# Tuning a minibinder against an ImmA/IrrE metallo-endopeptidase

The target, a bacterial ImmA/IrrE family metallo-endopeptidase: MIELPEILKPLKEKLLASSLEDIYSLIESYGIEVAEVVLPERKEGMYFEDKDNRVIFISKNISTARKRTAATHELIHAVLHTSGSILYCIDPLWRDKFEREARVYTARILIPTDKLKKLLAMDYSIYEIAEELSVSEELVRIAIEDMTVWCSLREEMV

The starting design, a 73-residue minibinder: QLYFLSGTIKVINIDPNELIIIHRVDDDDDDKVKFFFDDDDDGGRVVVTTTHNDDGTQTTKFTFYDADDDDDQ

Folding the sequences together gives this model.
């Protein structure tokens, strides 16, 4: 079953067809500032908070599709993963768990399963799907894996 | 030099491998910084350092190290 936590369900409707500007405005509506900065090649986004401030940093020098993906990913951290202590940020087990959750939920929000199935049936490549949906290629791979596991679980239940 | 003057936060991002955040802190010892990165592999490392400044702000510096520098690790 492809599920989102209840707190994330409103985001799906607001994010799916949104431009990058609209995603940034949504983030701002949560009281979170957005800034584009230079980050290393492998870092696309970062969430930061202290007692008084919440900020999402997005890599300046990446495509709009990758920015949309990263901004959604960091917003998911802001909504789901900030109630714990700083130890969750530095403990590899908790950090890895939260990263896996953020990746899967980003995929479920930005890549509708029915549309993914249509594009695959039309022999679209991962690159073409990523362009069509304005998301990163990596997110398309995650969505395909998530869909495959989900379909396998439903078969076992029958 | 990049400056981000919003509320009490300033950002310095001259070196692409460093992100420096100057922000205000309360007087108590319970100030906590939370952060998350979209890290797709387990190669890269981030070092976080914190410095209290004379004007009552705190500097939090993120230094990013590349995983592909195997000979230097």
């Amino acid at each position: 079953m492809i599920e989102l936590p209840e707190i994330l369900k409103p985001l799906k409707e607001k994010l799916l067809a949104s431009s990058l500007e609209d995603i940034y405005s949504l983030i701002e509506s949560y009281g979170i500032e957005v800034a584009e900065v230079v980050l290393p090649e492998r870092k696309e986004g970062m969430y930061f908070e202290d007692k008084d401030n919440r900020v999402i940093f997005i890599s300046k020098n990446i495509s709009t599709a990758r920015k949309r993906t990263a901004a959604t990913h960091e917003l998911i951290h802001a909504v789901l993963h900030t109630s714990g202590s700083i130890l969750y940020c530095i403990d590899p087990l908790w950090r890895d768990k939260f990263e896996r959750e953020a990746r899967v939920y980003t995929a479920r929000i930005l890549i509708p399963t029915d549309k993914l199935k249509k594009l695959l049936a039309m022999d679209y490549s991962i690159y073409e799907i990523a362009e069509e949906l304005s998301v990163s290629e990596e997110l398309v791979r995650i969505a395909i894996e998530d869909m495959t596991v989900w379909c396998s679980l439903r078969e076992e239940m029958v | 030099q990049l400056y981000f003057l919003s509320g009490t936060i300033k950002v310095i991002n001259i070196d692409p491998n460093e992100l420096i955040i100057i922000h205000r802190v309360d007087d108590d010892d319970d100030d906590k910084v939370k952060f998350f990165f979209d890290d797709d592999d387990d190669g890269g490392r981030v070092v976080v350092t914190t410095t209290h400044n004379d004007d009552g702000t705190q500097t939090t510096k993120f230094t990013f190290y590349d995983a592909d520098d195997d000979d230097d690790q």

The site combines strands and helices. The binder's fourth strand pairs with target G45, Y47 and E49, beside helical residues H73, E74 and H77. Other binder strands cover a greasy patch formed by target V37, M46, F48 and F57.

Every structure and outcome here is computed, and none comes from a lab measurement. Each round mutates the current lead, the best design up to that point, and is compared with it.

## Round 1: D39L, F64Y and D66K

Binder D39 forms a salt bridge with target K43 and a backbone hydrogen bond to R103. Binder F64 rests on target L39, P40 and K43, while D66 has no steady partner. Would a colleague be right to expect weaker binding from D39L, F64Y and D66K?

Result: Yes, predicted binding is far weaker, and the starting design stays the lead. The variant has no reliable pose to inspect. Losing the salt bridge or adding a hydroxyl at 64 could be responsible, but the mutations cannot be separated.

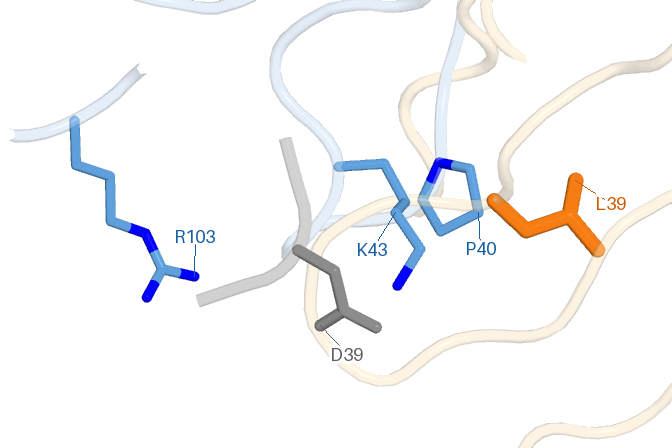
D39L, laid onto the earlier pose near target P40, K43 and R103, with the old side chain gray, the new one orange and target residues blue. Only one of the repeated predictions is pictured each time, with dashes for its possible hydrogen bonds; the text goes by what most predictions agree on, which may be fewer bonds.

## Round 2: D40V

Binder D40, in a loop, only grazes target R103. Which direction does binding move with D40V?

Result: Predicted binding stays about flat, so the lead is unchanged. Valine also just brushes R103, suggesting that neither side chain does much in this setting.

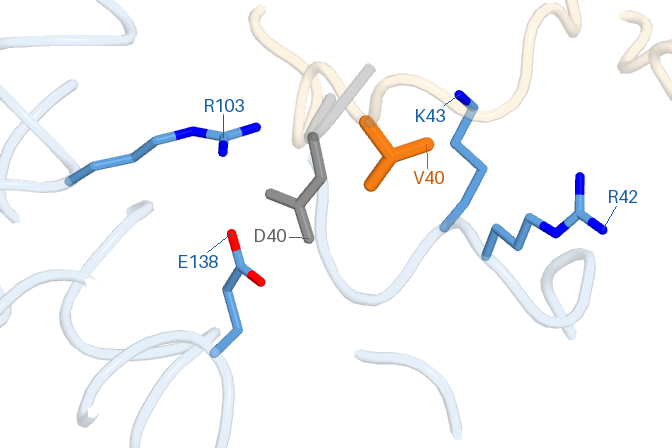
D40V with target R42, K43, R103 and E138.

## Round 3: D31E

Binder D31, another loop residue, makes glancing contact with target K51. Could D31E give a tighter hold?

Result: No, the modelled hold is similar, and the mutation is not kept. Glutamate skims target I86 instead, apparently trading one marginal contact for another.

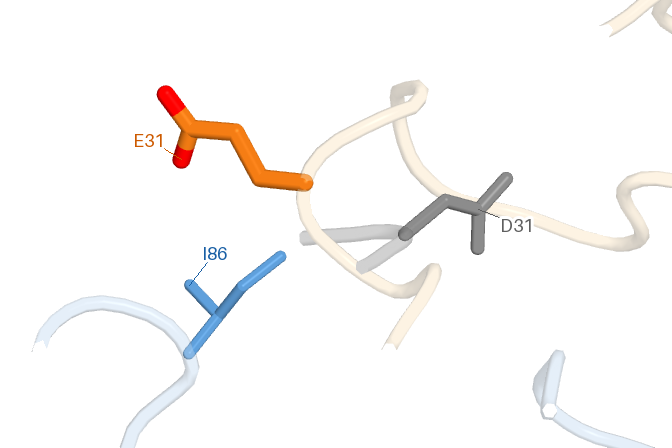
D31E near target I86, with the old binder laid onto the new pose.

## Round 4: D66E

Binder D66 sits in a loop with no lasting target contact. Is it true that D66E weakens binding?

Result: No, predicted binding is comparable, and the lead stands. The longer acid finds no partner either. A hydrogen bond appears elsewhere, from binder Y3 to target K60, without evident benefit.

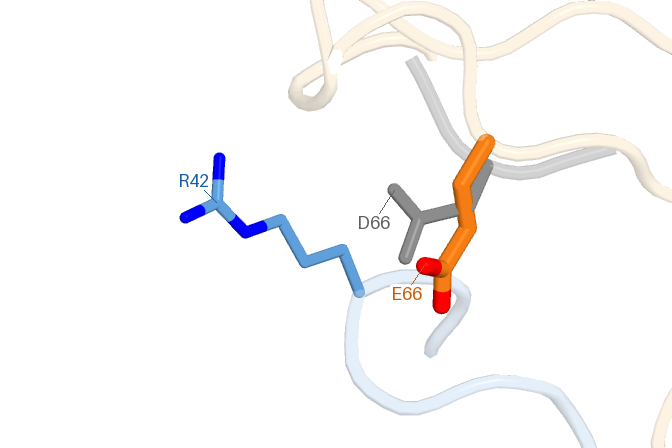
D66E with target R42.

## Round 5: F36I

Binder F36, on the fourth strand, pairs its backbone with target Y47 and nestles against Y47, H77, H81, C89 and F98. Which way does F36I move binding?

Result: The prediction stays roughly level, and F36 remains. Isoleucine preserves the backbone pairing but packs only on H77 and H81, and binder K34 loses some contacts too. The retained pairing may matter more than filling this aromatic pocket.

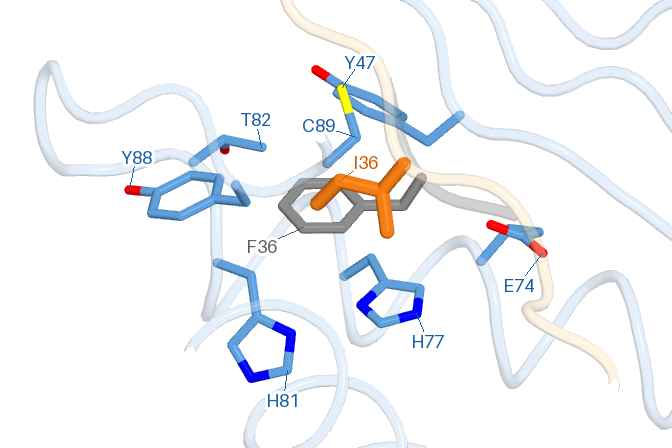
F36I with target Y47, H77, H81 and C89.

## Round 6: F37P, D38Y and D40V

Binder F37 lies against target M46, and D40 grazes R103. Binder D38 hydrogen-bonds to the backbone of target E44 and G45 and touches H73, but sits near the like charges of E44 and E74. Could F37P, D38Y and D40V tighten the hold?

Result: Yes, the predicted hold is tighter, and this variant becomes the lead. Y38 pairs its backbone with target E44 and G45 and packs on A70, H73 and R103. V40 adds backbone pairing with target R42, while P37 makes only faint contacts.

Removing an acid from acidic surroundings and extending the pairing plausibly both help. No mutation earns sole credit, though D40V alone did little earlier.

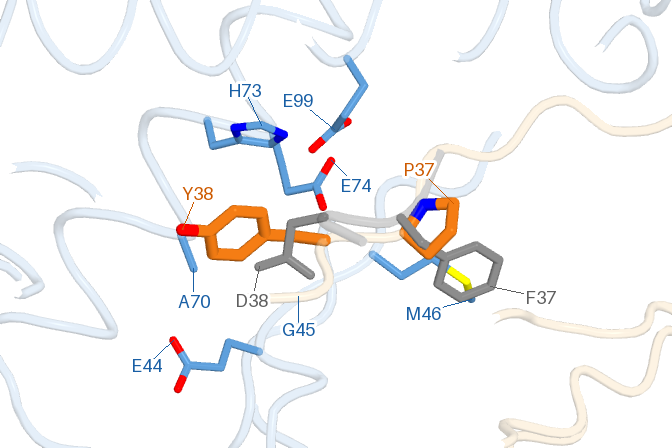
D38Y and F37P with target E44, G45, M46, A70, H73 and E74.

## Round 7: D26E, G44N and F64Y

Binder D26 forms a salt bridge with target K51, G44 brushes K43, and F64 now covers L39, P40, K43 and M46. Should we expect poorer binding from D26E, G44N and F64Y?

Result: Yes, computed binding is much poorer, and all three are dropped. E26 keeps the salt bridge, N44 has no steady contact, and Y64 loses target L39 and M46. A hydroxyl may suit that greasy spot badly, or the loop may need glycine's flexibility. F64Y has featured in two large setbacks, but never alone.

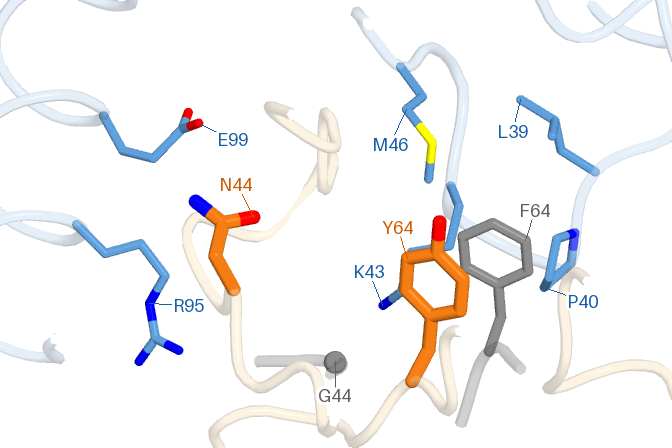
F64Y and G44N with target L39, P40, K43 and M46.

## Round 8: S6P, H23Y and Y38D

On the first strand, binder S6 hydrogen-bonds to target E33. On the third, H23 touches target F48 and bonds to D50. Binder Y38 pairs with target E44 and G45 and leans on A70, H73 and R103. Where does binding go with S6P, H23Y and Y38D?

Result: Downward, in the prediction, so the lead holds. The pose shifts, P6 loses touch with the target, and Y23 reaches N53 but loses the D50 hydrogen bond. D38 swaps the tyrosine's contacts for a salt bridge with target K43. That swap is a plausible cause, as is proline disrupting the first strand.

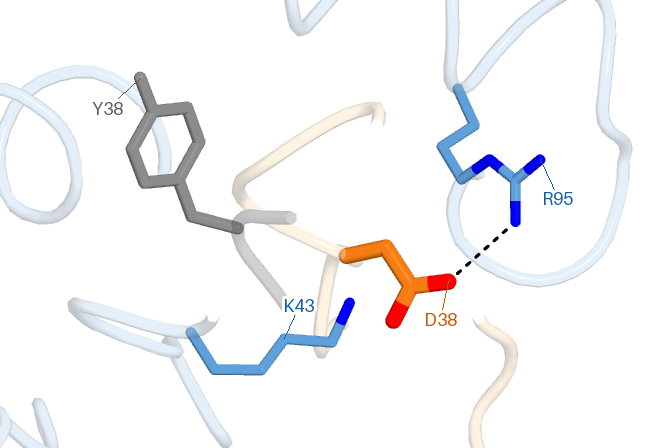
Y38D with target K43 and R95, the old binder laid onto the new pose.

## Round 9: P37V

Binder P37 lightly touches target G45, M46, E74 and E99. Could P37V strengthen the grip?

Result: No, the expected grip is similar, and proline stays. Valine packs on target K43 and M46, so proline's rigid ring does not seem essential.

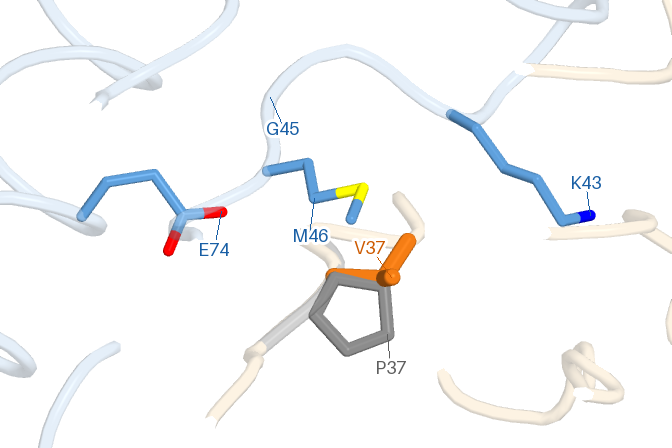
P37V with target K43, G45, M46 and E74.

## Round 10: P37K

Binder P37 still has just those faint contacts around target M46. Is a colleague right to suspect that P37K binds more poorly?

Result: Yes, predicted binding falls sharply, and the lead is retained. The pose shifts, putting lysine against target H77 and Y88 and rearranging the first strand's contacts. Phenylalanine, proline and valine all sat by M46, so this position probably prefers a nonpolar residue to a long, charged one.

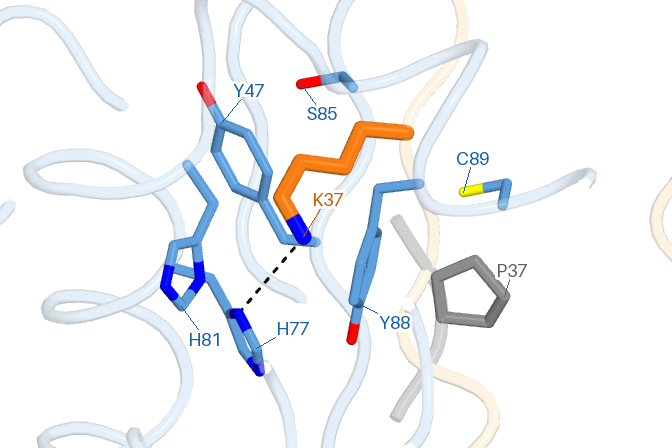
P37K with target H77 and Y88, the old binder laid onto the new pose.

## Round 11: S6A

Binder S6 hydrogen-bonds to target E33 through both side chain and backbone. In which direction does S6A take binding?

Result: Upward, as modelled, and S6A joins the lead. Alanine gives up E33 and packs on target V55. Binder F4 takes over from Y3 against target V37, and binder F36 gains Y88.

The first strand seems to settle better onto the hydrophobic patch. Exposed hydrogen bonds compete with water, so they may be cheap to lose. Unlike proline, alanine also keeps the backbone NH that strands use for pairing.

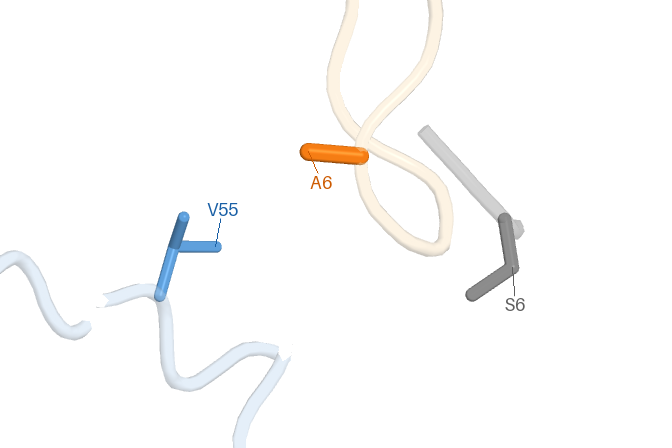
S6A beside target V55, with the old binder laid onto the new pose.

## Round 12: K32N, V46T and Q58R

Binder K32, in a loop, skims target E49 and D50, while strand residues V46 and Q58 have no steady target contacts. Could K32N, V46T and Q58R make the hold firmer?

Result: No, the computed hold is much the same, and none is kept. N32 meets target I86, T46 hydrogen-bonds to K43, and R58 forms a salt bridge with D50. Losses elsewhere, including binder I9 on target F48, may offset these gains.

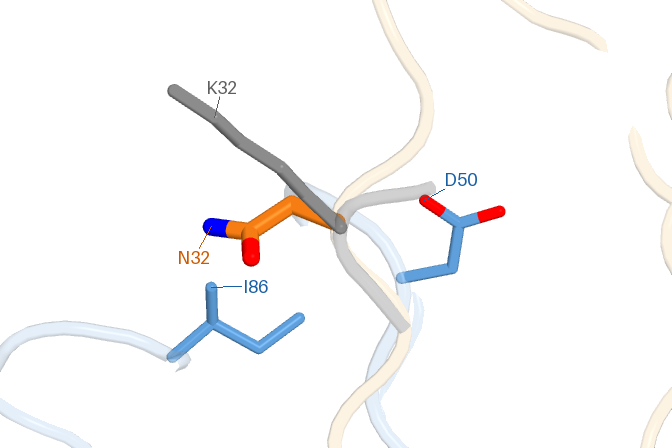
K32N with target D50 and I86.

## Round 13: H23Y

Binder H23 rests on target F48 and D50 and hydrogen-bonds to D50. Is it fair to expect weaker binding from H23Y alone?

Result: No, predicted binding is comparable, and histidine stays. Tyrosine keeps those contacts and adds target N53, while binder T8 and I9 lose theirs with N53. Either polar ring appears to serve, making H23Y a less likely culprit in round 8.

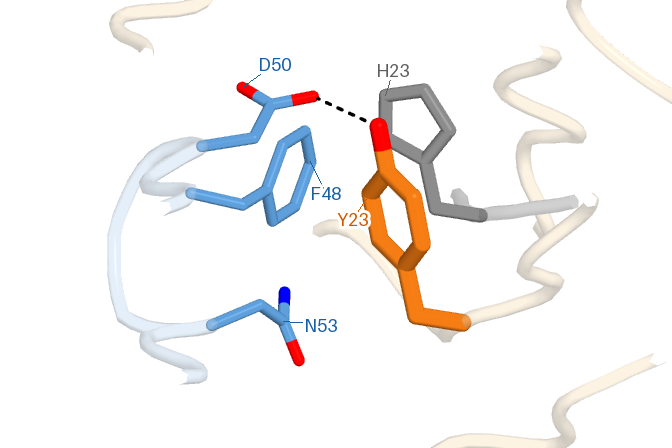
H23Y with target F48, D50 and N53.

## Round 14: V40S

Binder V40 pairs its backbone with target R42 and packs against E44 and E138. Which way does binding move with V40S?

Result: Steeply downward, in the prediction, so valine stays. Serine makes no steady contact, the pose shifts, and binder F4 leaves target V37.

Valine favors an extended backbone, which may support the pairing with R42. That pairing was absent in round 2, when valine and aspartate performed alike, so valine's value probably depends on the neighboring mutations at 37 and 38.

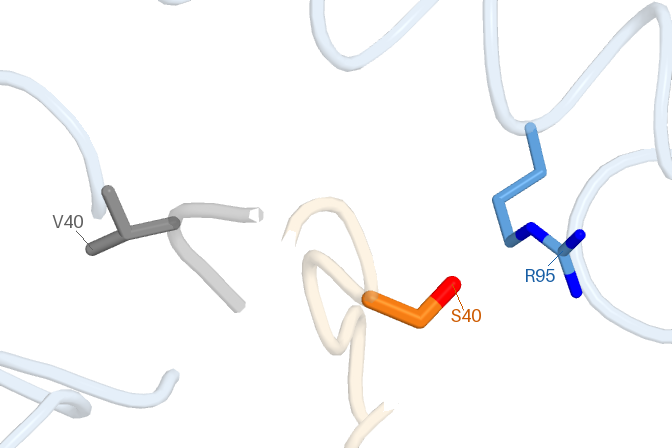
V40S with target R95, the old binder laid onto the new pose.

## Round 15: F4V, Y38F and D42S

Binder F4 packs on target V37, and loop residue D42 has no steady partner. Binder Y38 pairs with target E44 and G45 and lies against A70 and H73. Could F4V, Y38F and D42S give a tighter hold?

Result: No, the modelled hold is looser, and the lead stands. F38 reproduces the tyrosine's contacts and S42 gains a hydrogen bond to target R103, but V4 no longer reaches V37. That lost packing is the most visible explanation, though it is not tested alone.

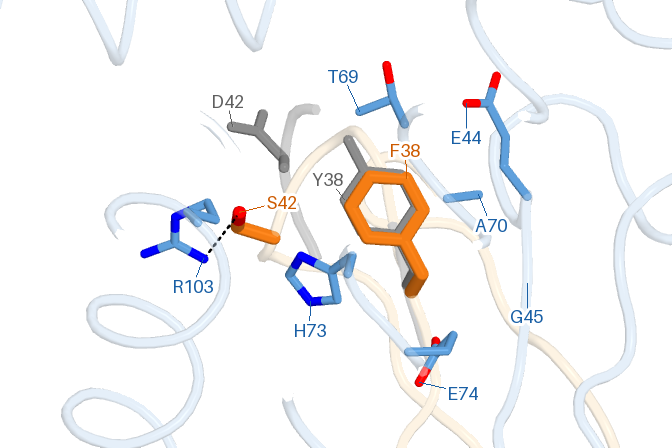
Y38F and D42S with target E44, G45, A70, H73 and R103.

## Round 16: L19Y

Binder L19, on the third strand, sits against target V37 and F57. Would a colleague be right that L19Y weakens binding?

Result: Yes, predicted binding is far weaker, and leucine stays. No dependable pose emerges, so there are no new contacts to read. Tyrosine is likely too bulky or too polar for this hydrophobic spot.

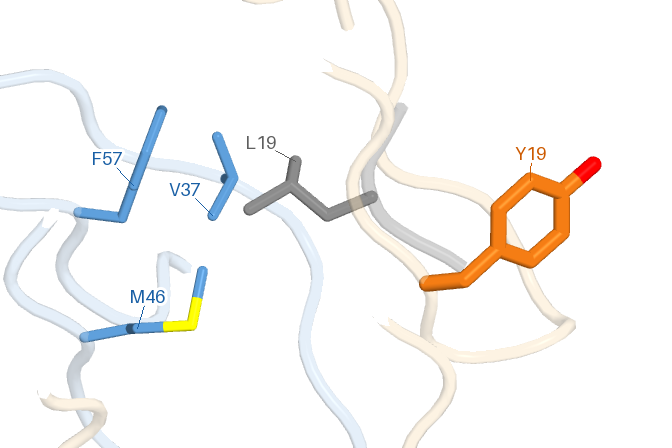
L19Y, laid onto the earlier pose beside target V37, M46 and F57.

## The final design

The best design is the lead from round 11: QLYFLAGTIKVINIDPNELIIIHRVDDDDDDKVKFFPYDVDDGGRVVVTTTHNDDGTQTTKFTFYDADDDDDQ

It carries S6A, F37P, D38Y and D40V. Its modelled interface is confident, and it is predicted to bind far better than the starting design.

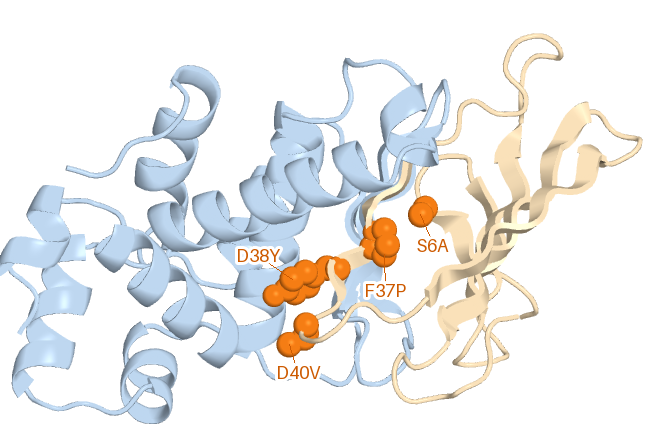
The final complex, with the target pale blue, the binder pale orange and side chains that differ from the start as orange spheres.

## What this target wants

The predictions favor extended backbone pairing, with binder K34, F36, Y38 and V40 running along target E49, Y47, G45, E44 and R42. The preferred combination has a compact nonpolar residue at binder 37, an aromatic ring at 38 against target A70 and H73, and valine at 40. Position 36 accepts phenylalanine or isoleucine.

They also favor nonpolar cover for the target's sheet: binder F4 and L19 on V37, A6 on V55, I9, V11 and I21 over F48 and F57, and F62 and F64 around M46. Binder 23 takes histidine or tyrosine beside target D50. Binder D26 and D39 retain salt bridges with target K51 and K43, though their individual worth is untested.

The clearest things to avoid, by these predictions, are lysine at binder 37, serine at 40 and tyrosine at 19. Tyrosine at 64, aspartate at 38 and a smaller residue at 4 are suspect, but were only changed alongside other positions. Extra polar contacts around the rim bring little predicted gain.